Researcher: The target is a putative response regulator receiver domain protein from Desulfatiglans: MGEHPSVKVLIVEKSAEISQTLKSILEKRGFDISMEPGAEKGLQLLKEGGVALAFAGSTEEGIPTLELMRKIVMQSPMTSLILISELGNEELHEKAEGYGILGNIRPQAPTDGLDELIDTFDNIHKTLRTRK

The starting nanobody is: QVQLQESGGGLVQPGGSLRLSCAASGSTFKINKEGWYRQAPGKQREQVATILVVGLTFYADSVKGRFTISRDNAKNTVYLQMNSLKPEDTAVYYCNARFKEGWPNPHFSWGQGTQVTVSS

This is the structural model for those sequences.
């Protein structure tokens, strides 16, 4: 029983393989994880509040990842956002970075760079839970 | 490296106003997001206001209608206009800037903080 509530993370991604991989790593770091394969339910959960960090990738509806990104930022601007996409760094620079997202991970290697992004999130929010 | 310098804090009475400034120096990197955060004694740091390079602004519910974030690109400075101040606004206020370069590990900087005290 902890004296601090777990930080809530939402994974909006239709691939169970990717979602389960992310969930496993994030739980080890002390996060409370929800997974939604659909964009509409994911956005509804974000609207309810309390989600500090979200991952946004491919969805059952097939909404383009940048469109989902814009919806999340406009609806829940205080939630930190990591994209799960194959977008190249130039396209991310041109189309995503201006929305203030935290970063991007690759669907084919979702753990590459993940620890650094989580560390950046923790530094922004000044938590100690990543020190394990 | 980018250095951020906050100024404009101080002691004010409830209902008063302050304008905080955050001047950035020492970098040619483009900033993609700037924000003001605050931390009261014994509490976690909270995001207060955010301005995106695309022009969107966002505020915590506790400050909406009272605080305004703005940017002067010519001076490389971000402001937080704080009106109708309340005792619960008492905190150290920090600015934060995040840069376009360094994906997937974007660079960022924090200022040193400026104290705002609202006391009757």
């Amino acid at each position: 029983m902890g004296e601090h509530p777990s930080v809530k993370v939402l994974i909006v991604e239709k691939s169970a393989e990717i979602s389960q991989t992310l969930k496993s790593i994030l739980e080890k770091r002390g996060f409370d994880i929800s997974m939604e394969p659909g964009a509409e339910k994911g956005l509804q959960l974000l609207k309810e509040g309390g989600v500090a960090l979200a991952f946004a990738g491919s969805t059952e509806e097939g909404i383009p990842t940048l469109e989902l990104m814009r919806k999340i930022v406009m609806q829940s601007p205080m939630t930190s956002l990591i994209l799960i996409s194959e977008l190249g760094n130039e396209e991310l620079h041109e189309k995503a970075e201006g929305y203030g997202i935290l970063g991007n991970i690759r669907p084919q290697a979702p753990t590459d760079g993940l620890d650094e992004l989580i560390d950046t999130f923790d530094n922004i929010h000044k938590t100690l839970r990543t020190r394990k | 490296q980018v250095q951020l310098q906050e100024s404009g804090g101080g002691l004010v009475q409830p209902g008063g106003s302050l304008r905080l400034s955050c001047a950035a120096s020492g970098s040619t990197f483009k900033i993609n997001k700037e924000g003001w955060y605050r931390q009261a004694p014994g509490k976690q740091r909270e995001q207060v206001a955010t301005i995106l390079v695309v022009g969107l602004t966002f505020y915590a519910d506790s400050v909406k209608g009272r605080f305004t974030i703005s940017r002067d690109n010519a001076k490389n400075t971000v402001y937080l206009q704080m009106n109708s101040l309340k005792p619960e606004d008492t905190a150290v206020y920090y600015c934060n800037a995040r840069f376009k370069e360094g994906w997937p590990n974007p660079h960022f900087s924090w200022g040193q903080g400026t104290q705002v005290t609202v006391s009757s």

How does it sit?

Modeller: It has no reliably predicted position on the target. Every structure and outcome here is computed, and none is measured. Numbering runs sequentially along each chain, without an antibody scheme.

Researcher: Do the binder mutations Leu52 to Ala and Trp103 to Ser help or hurt?

Modeller: They hurt predicted binding, so the start stays. They shrink hydrophobic side chains in CDR2 and CDR3, but neither design docks convincingly, so contacts cannot explain the loss.

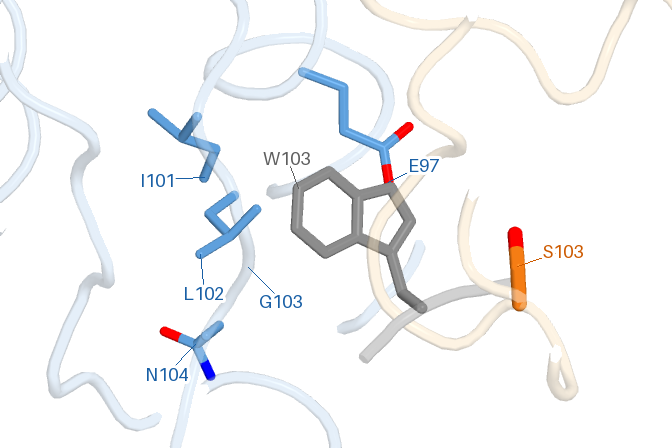
Trp103 to Ser, with the old side chain gray, the new orange, and target residues, including Glu97, Ile101 and Leu102, blue. Here and below, any dashes link polar atoms that lie close in one sampled model; the description keeps to bonds found in a majority of the models.

Researcher: True or false: Val54 to Ile, Leu56 to Arg and Pro104 to Ile would favor binding.

Modeller: False; predicted binding is about the same. These CDR2 and CDR3 changes leave the placement uncertain and are dropped.

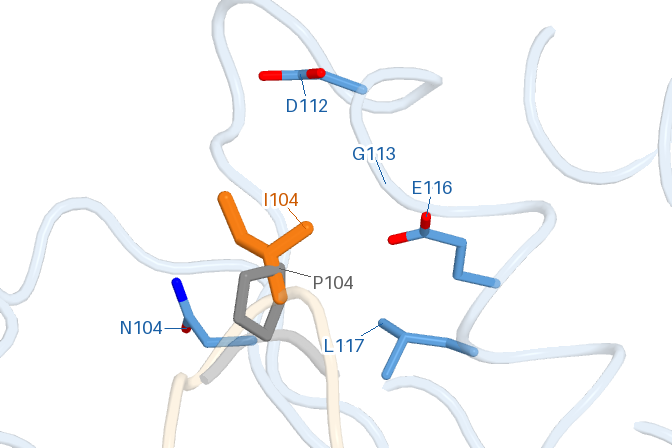
Pro104 to Ile, with target Asp112, Glu116 and Leu117.

Researcher: Is binding impaired by Tyr59 to Arg in CDR2 and Trp103 to Tyr?

Modeller: No, it is predicted to change little. There is still no dependable interface to interpret, and the start remains.

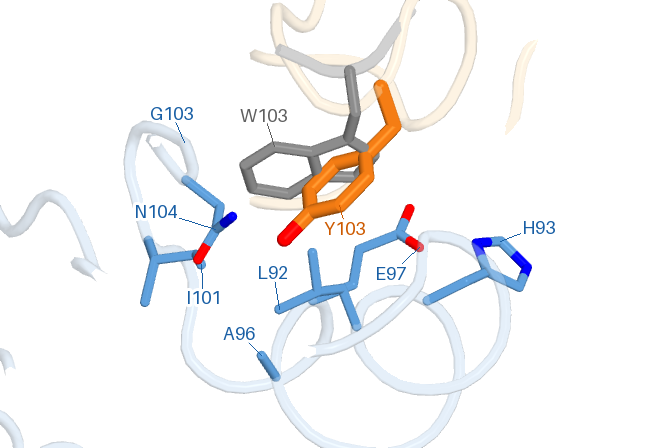
Trp103 to Tyr, with target Leu92, His93 and Glu97.

Researcher: Do Val53 to Ala and Phe108 to Leu help or hurt?

Modeller: They help predicted binding, and both carry forward. A defined pose appears: in CDR2, Ala53 lies against target Gly98, their backbones hydrogen bonded, while CDR3's Leu108 meets Ile124 on a target helix. The smaller alanine may let the backbones approach, though either mutation could be responsible.

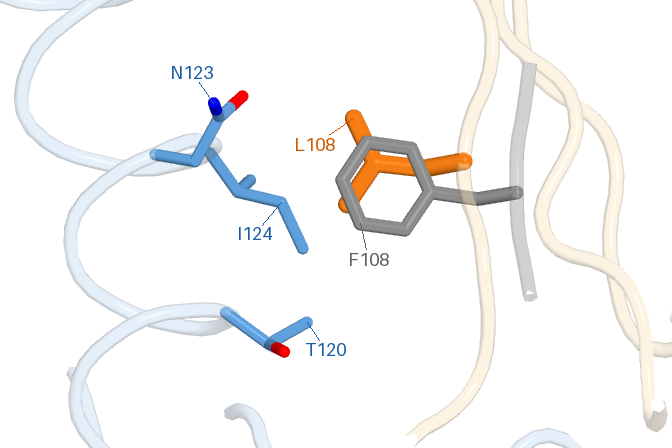
Phe108 to Leu, with target Thr120, Asn123 and Ile124.

Researcher: True or false: Asn32 to Arg, Phe58 to Tyr and Arg98 to Lys would improve on the best design so far.

Modeller: False; predicted binding is far worse, and the pose becomes uncertain again. Before the change, CDR1's Asn32 grazes the target around Glu97, CDR2's Phe58 covers target Val73, Met74 and Pro77, and CDR3's Arg98 hydrogen bonds to target Gly100's backbone. Crowding, a hydroxyl on a hydrophobic patch or a lost bond could each contribute.

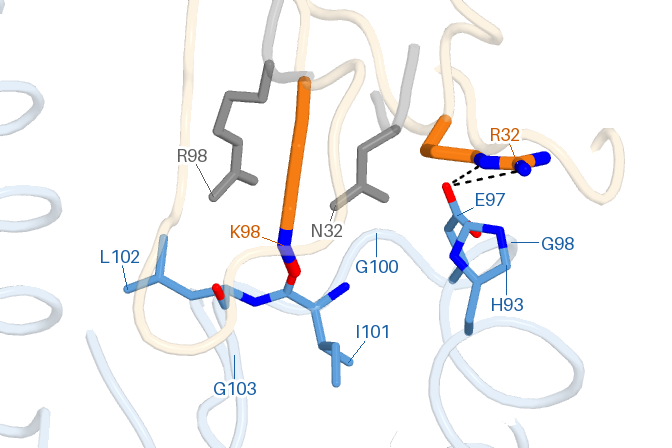
Arg98 to Lys and Asn32 to Arg, with target Glu97, Gly100 and Ile101.

Researcher: Is binding impaired by Leu52 to Thr and Lys100 to Arg?

Modeller: No, predicted binding is roughly preserved, though neither is kept. Thr52 retains leucine's contact with target Tyr99 and hydrogen bonds to target Gly98's backbone. In CDR3, Lys100 rests against target Glu97; arginine adds a salt bridge there and a hydrogen bond to target His93. These extra polar contacts bring no evident gain.

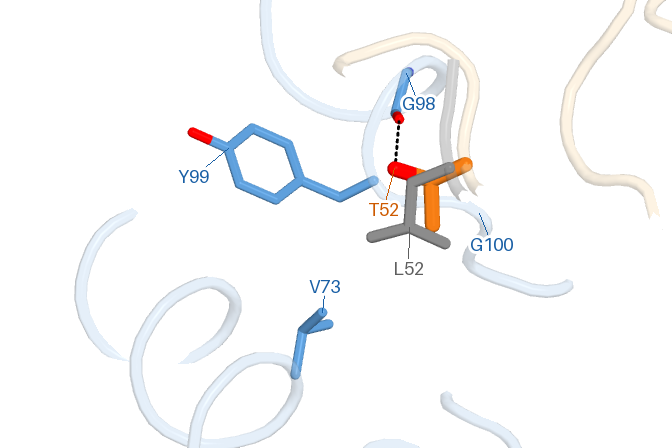
Leu52 to Thr, with target Gly98 and Tyr99.

Researcher: Do Lys33 to Leu and Phe58 to Leu help or hurt?

Modeller: They hurt modelled binding. CDR1's residue 33 touches target Gly100 either way, but Leu58 keeps only target Pro77, losing Val73 and Met74. Binder Ala53 and Val54 also lose contacts with target Gly98, suggesting a loosened CDR2.

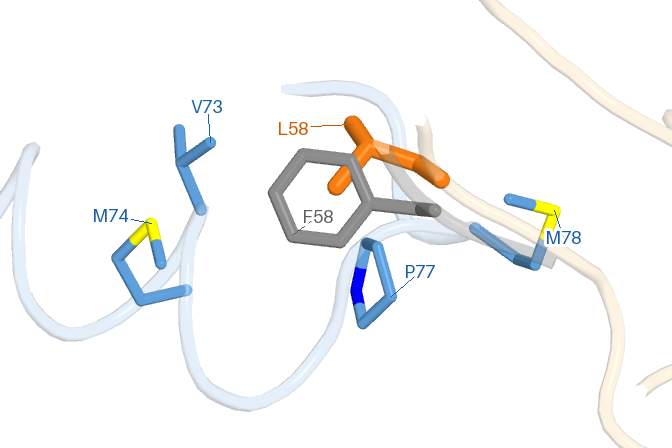
Phe58 to Leu, with target Val73, Met74 and Pro77.

Researcher: True or false: Lys30 to Arg and Lys100 to Asn would favor binding.

Modeller: True in the predictions, and both are kept. CDR1's Lys30 has no consistent partner, whereas arginine forms a salt bridge with target Glu97 and hydrogen bonds to target His93's backbone. Binder Asn100 adds a hydrogen bond to that same glutamate, whose carboxylate plausibly suits both donors.

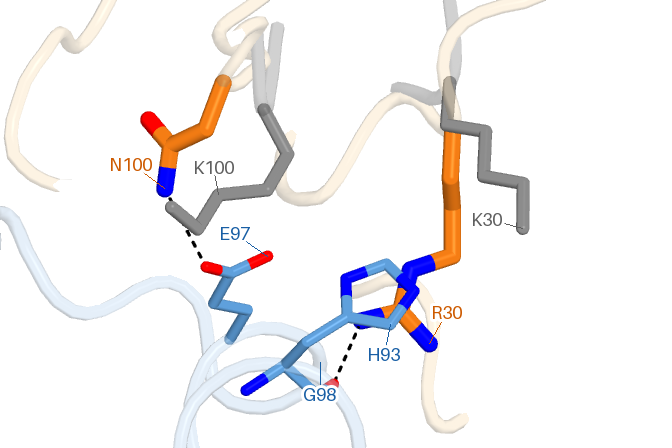
Lys30 to Arg and Lys100 to Asn, with target His93 and Glu97.

Researcher: Is binding impaired by Leu52 to Tyr, Leu56 to Ile and Arg98 to Phe?

Modeller: Not at all; predicted binding is enhanced, and all three stay. Tyr52 extends beyond target Tyr99 to Val73 and Pro77, hydrogen bonding to the proline's backbone. Ile56 keeps leucine's contacts with target Met74 and Tyr99. Phe98 trades arginine's backbone bond for broader contact across target Gly100, Ile101, Leu102 and Ile124. Aromatic coverage of this largely nonpolar surface may outweigh the hydrogen bonds that binder Arg30, Ala53 and Val54 lose.

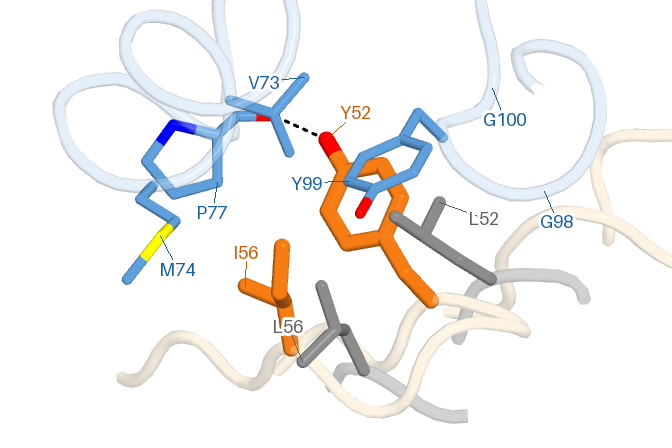
Leu52 to Tyr and Leu56 to Ile, with target Val73, Met74, Pro77 and Tyr99.

Researcher: Do Phe58 to Tyr and Asn100 to Leu help or hurt?

Modeller: They hurt predicted binding badly. Either ring at 58 touches target Pro77 and Met78, but Leu100 cannot replace asparagine's hydrogen bond to target Glu97, and binder Phe98 and Trp103 lose contacts. A greasy group beside a carboxylate may be costly, although Tyr58 also appears in an earlier large loss.

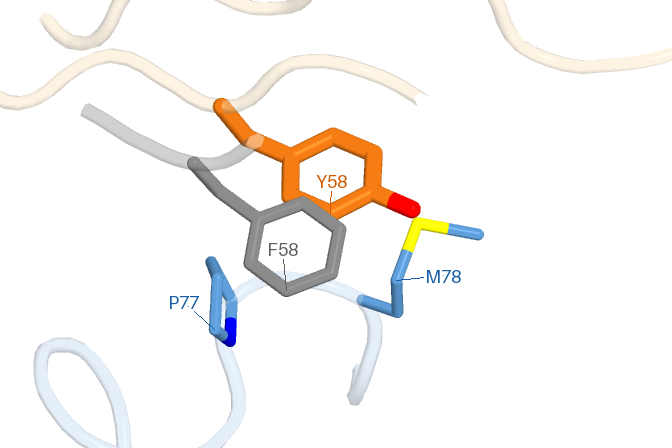
Phe58 to Tyr, with target Pro77 and Met78.

Researcher: True or false: Phe58 to Val and Phe99 to Tyr would favor binding.

Modeller: True as modelled, making this the best design so far. Val58 touches target Met74 and Pro77, where phenylalanine touches Pro77 and Met78. Binder Lys33, Gln47 and Thr50 now reach that proline as Tyr52 leaves it, perhaps because valine makes room. The binder's residue 99, in CDR3, has no consistent target contact either way, but could act indirectly.

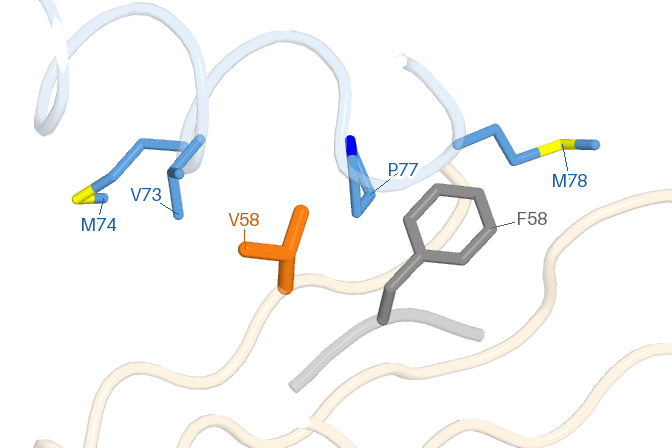
Phe58 to Val, with target Met74, Pro77 and Met78.

Researcher: Is binding impaired by Asn100 to Arg and Pro106 to Val?

Modeller: Yes, predicted binding is severely impaired. Arg100 swaps the hydrogen bond to target Glu97 for a salt bridge and bonds to nearby target backbone. However, CDR3's Pro106 nestles against target Leu102 and Thr120, which valine only skims, and binder Gln47 and Thr50 leave target Pro77. Losing proline's rigidity or accommodating arginine may shift the loop.

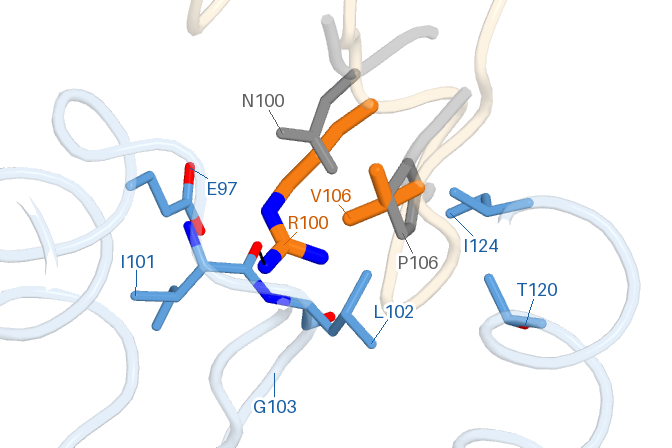
Asn100 to Arg and Pro106 to Val, with target Glu97, Leu102 and Thr120.

Researcher: Do Tyr52 to Leu and Pro106 to Leu help or hurt?

Modeller: They greatly hurt computed binding. Leu52 still touches target Val73 and Tyr99. Leu106 keeps target Leu102 but exchanges Thr120 for Gly100 and Ile124, while binder Phe98 loses its hold on that target loop. Leucine may be displacing the ring, though this variant does not separate the mutations.

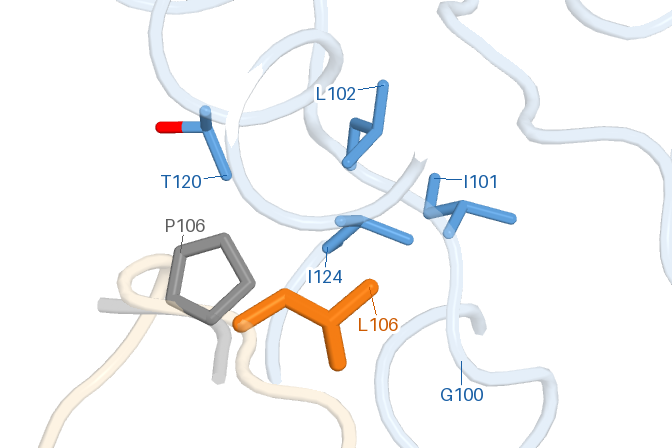
Pro106 to Leu, with target Gly100, Leu102, Thr120 and Ile124.

Researcher: True or false: Lys33 to Val and Ala53 to Gly would favor binding.

Modeller: False; they are predicted to disfavor it strongly. Val33 loses lysine's hydrogen bond to target Pro77's backbone and only brushes the target around Tyr99. Gly53 replaces alanine's snug fit against target Gly98 with a backbone bond. Lost reach or added flexibility could explain the drop.

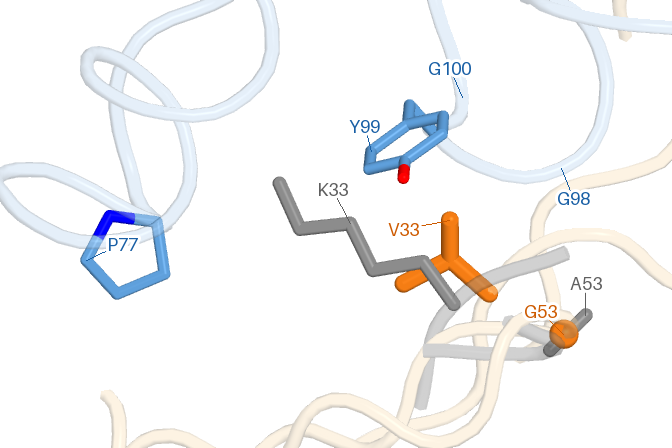
Lys33 to Val and Ala53 to Gly, with target Pro77 and Gly98.

Researcher: Is binding impaired by Asn32 to Thr, Tyr52 to His and Val58 to Ala?

Modeller: Yes, predicted binding falls sharply. Thr32 keeps target Glu97 and adds Gly98. His52 bonds to the backbones of target Pro77 and Tyr99 but no longer nestles against that tyrosine, and Ala58 trades target Met74 for Met78. Binder Trp103 also loses a bond to target Asn89. Thinner hydrophobic coverage is a possible cause.

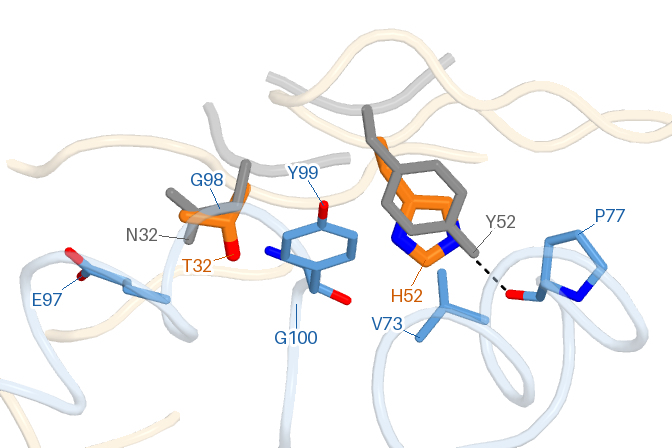
Tyr52 to His and Asn32 to Thr, with target Pro77, Glu97 and Tyr99.

Researcher: Do Arg30 to Leu and Pro104 to Val help or hurt?

Modeller: They hurt predicted binding severely. Arg30 by now only grazes target Glu97 and Gly98, as Pro104 does target Asn89, and neither replacement finds a lasting partner. Those small losses hardly explain the drop, but binder Trp103 also loses its hydrogen bonds to target Asn89. Proline may position that tryptophan, and arginine's charge may complement the glutamate.

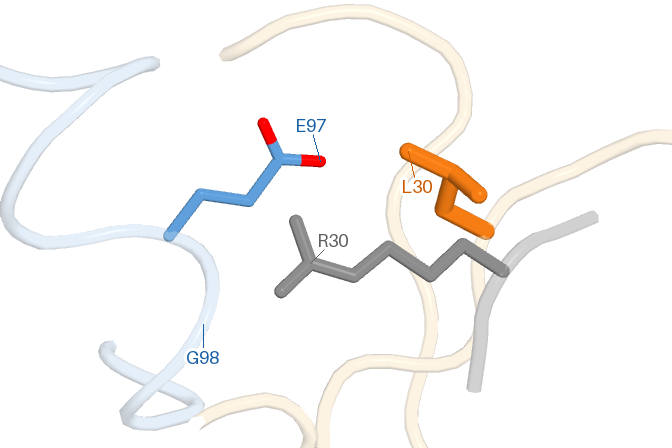
Arg30 to Leu, with target Glu97 and Gly98.

Researcher: Which design is best overall?

Modeller: The one carrying Lys30 to Arg, Leu52 to Tyr, Val53 to Ala, Leu56 to Ile, Phe58 to Val, Arg98 to Phe, Phe99 to Tyr, Lys100 to Asn and Phe108 to Leu. Its interface is confidently modelled, and its predicted binding is far better than the start's. Its sequence is: QVQLQESGGGLVQPGGSLRLSCAASGSTFRINKEGWYRQAPGKQREQVATIYAVGITVYADSVKGRFTISRDNAKNTVYLQMNSLKPEDTAVYYCNAFYNEGWPNPHLSWGQGTQVTVSS

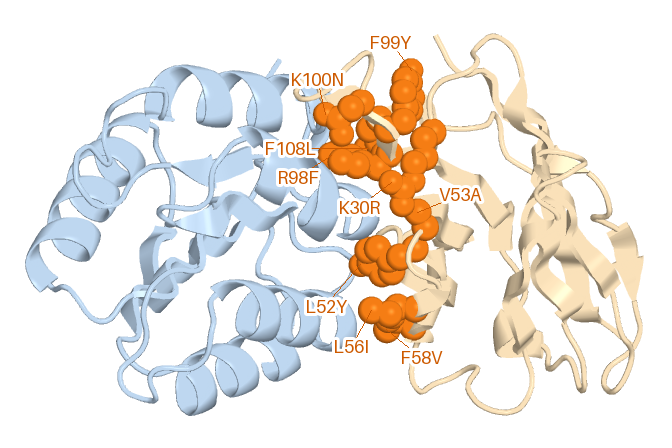
The final complex, with the target pale blue, the binder pale orange and side chains differing from the start as orange spheres.

Researcher: What does this target want from a binder?

Modeller: The predictions favor hydrophobic coverage of two patches. Around target Val73, Met74, Pro77 and Tyr99, they favor the binder's aromatic Tyr52 and branched Ile56 and Val58, with small Ala53 against target Gly98. Across target Ile101, Leu102, Thr120 and Ile124, they favor binder Phe98, Pro106 and Leu108. Framework Tyr37 and Gln47 cover target Met78.

They also favor well-placed donors: binder Lys33 for target Pro77's backbone, Asn100 for target Glu97, and Trp103 for target Asn89, its ring lying along that helix.

They argue against replacing the binder's prolines at 104 and 106, putting aliphatic residues at 30, 33 or 100, or using tyrosine at 58, though each caution is inferred from combined mutations. Extra hydrogen bonds or salt bridges do not reliably improve predicted binding, especially when nonpolar contact is lost.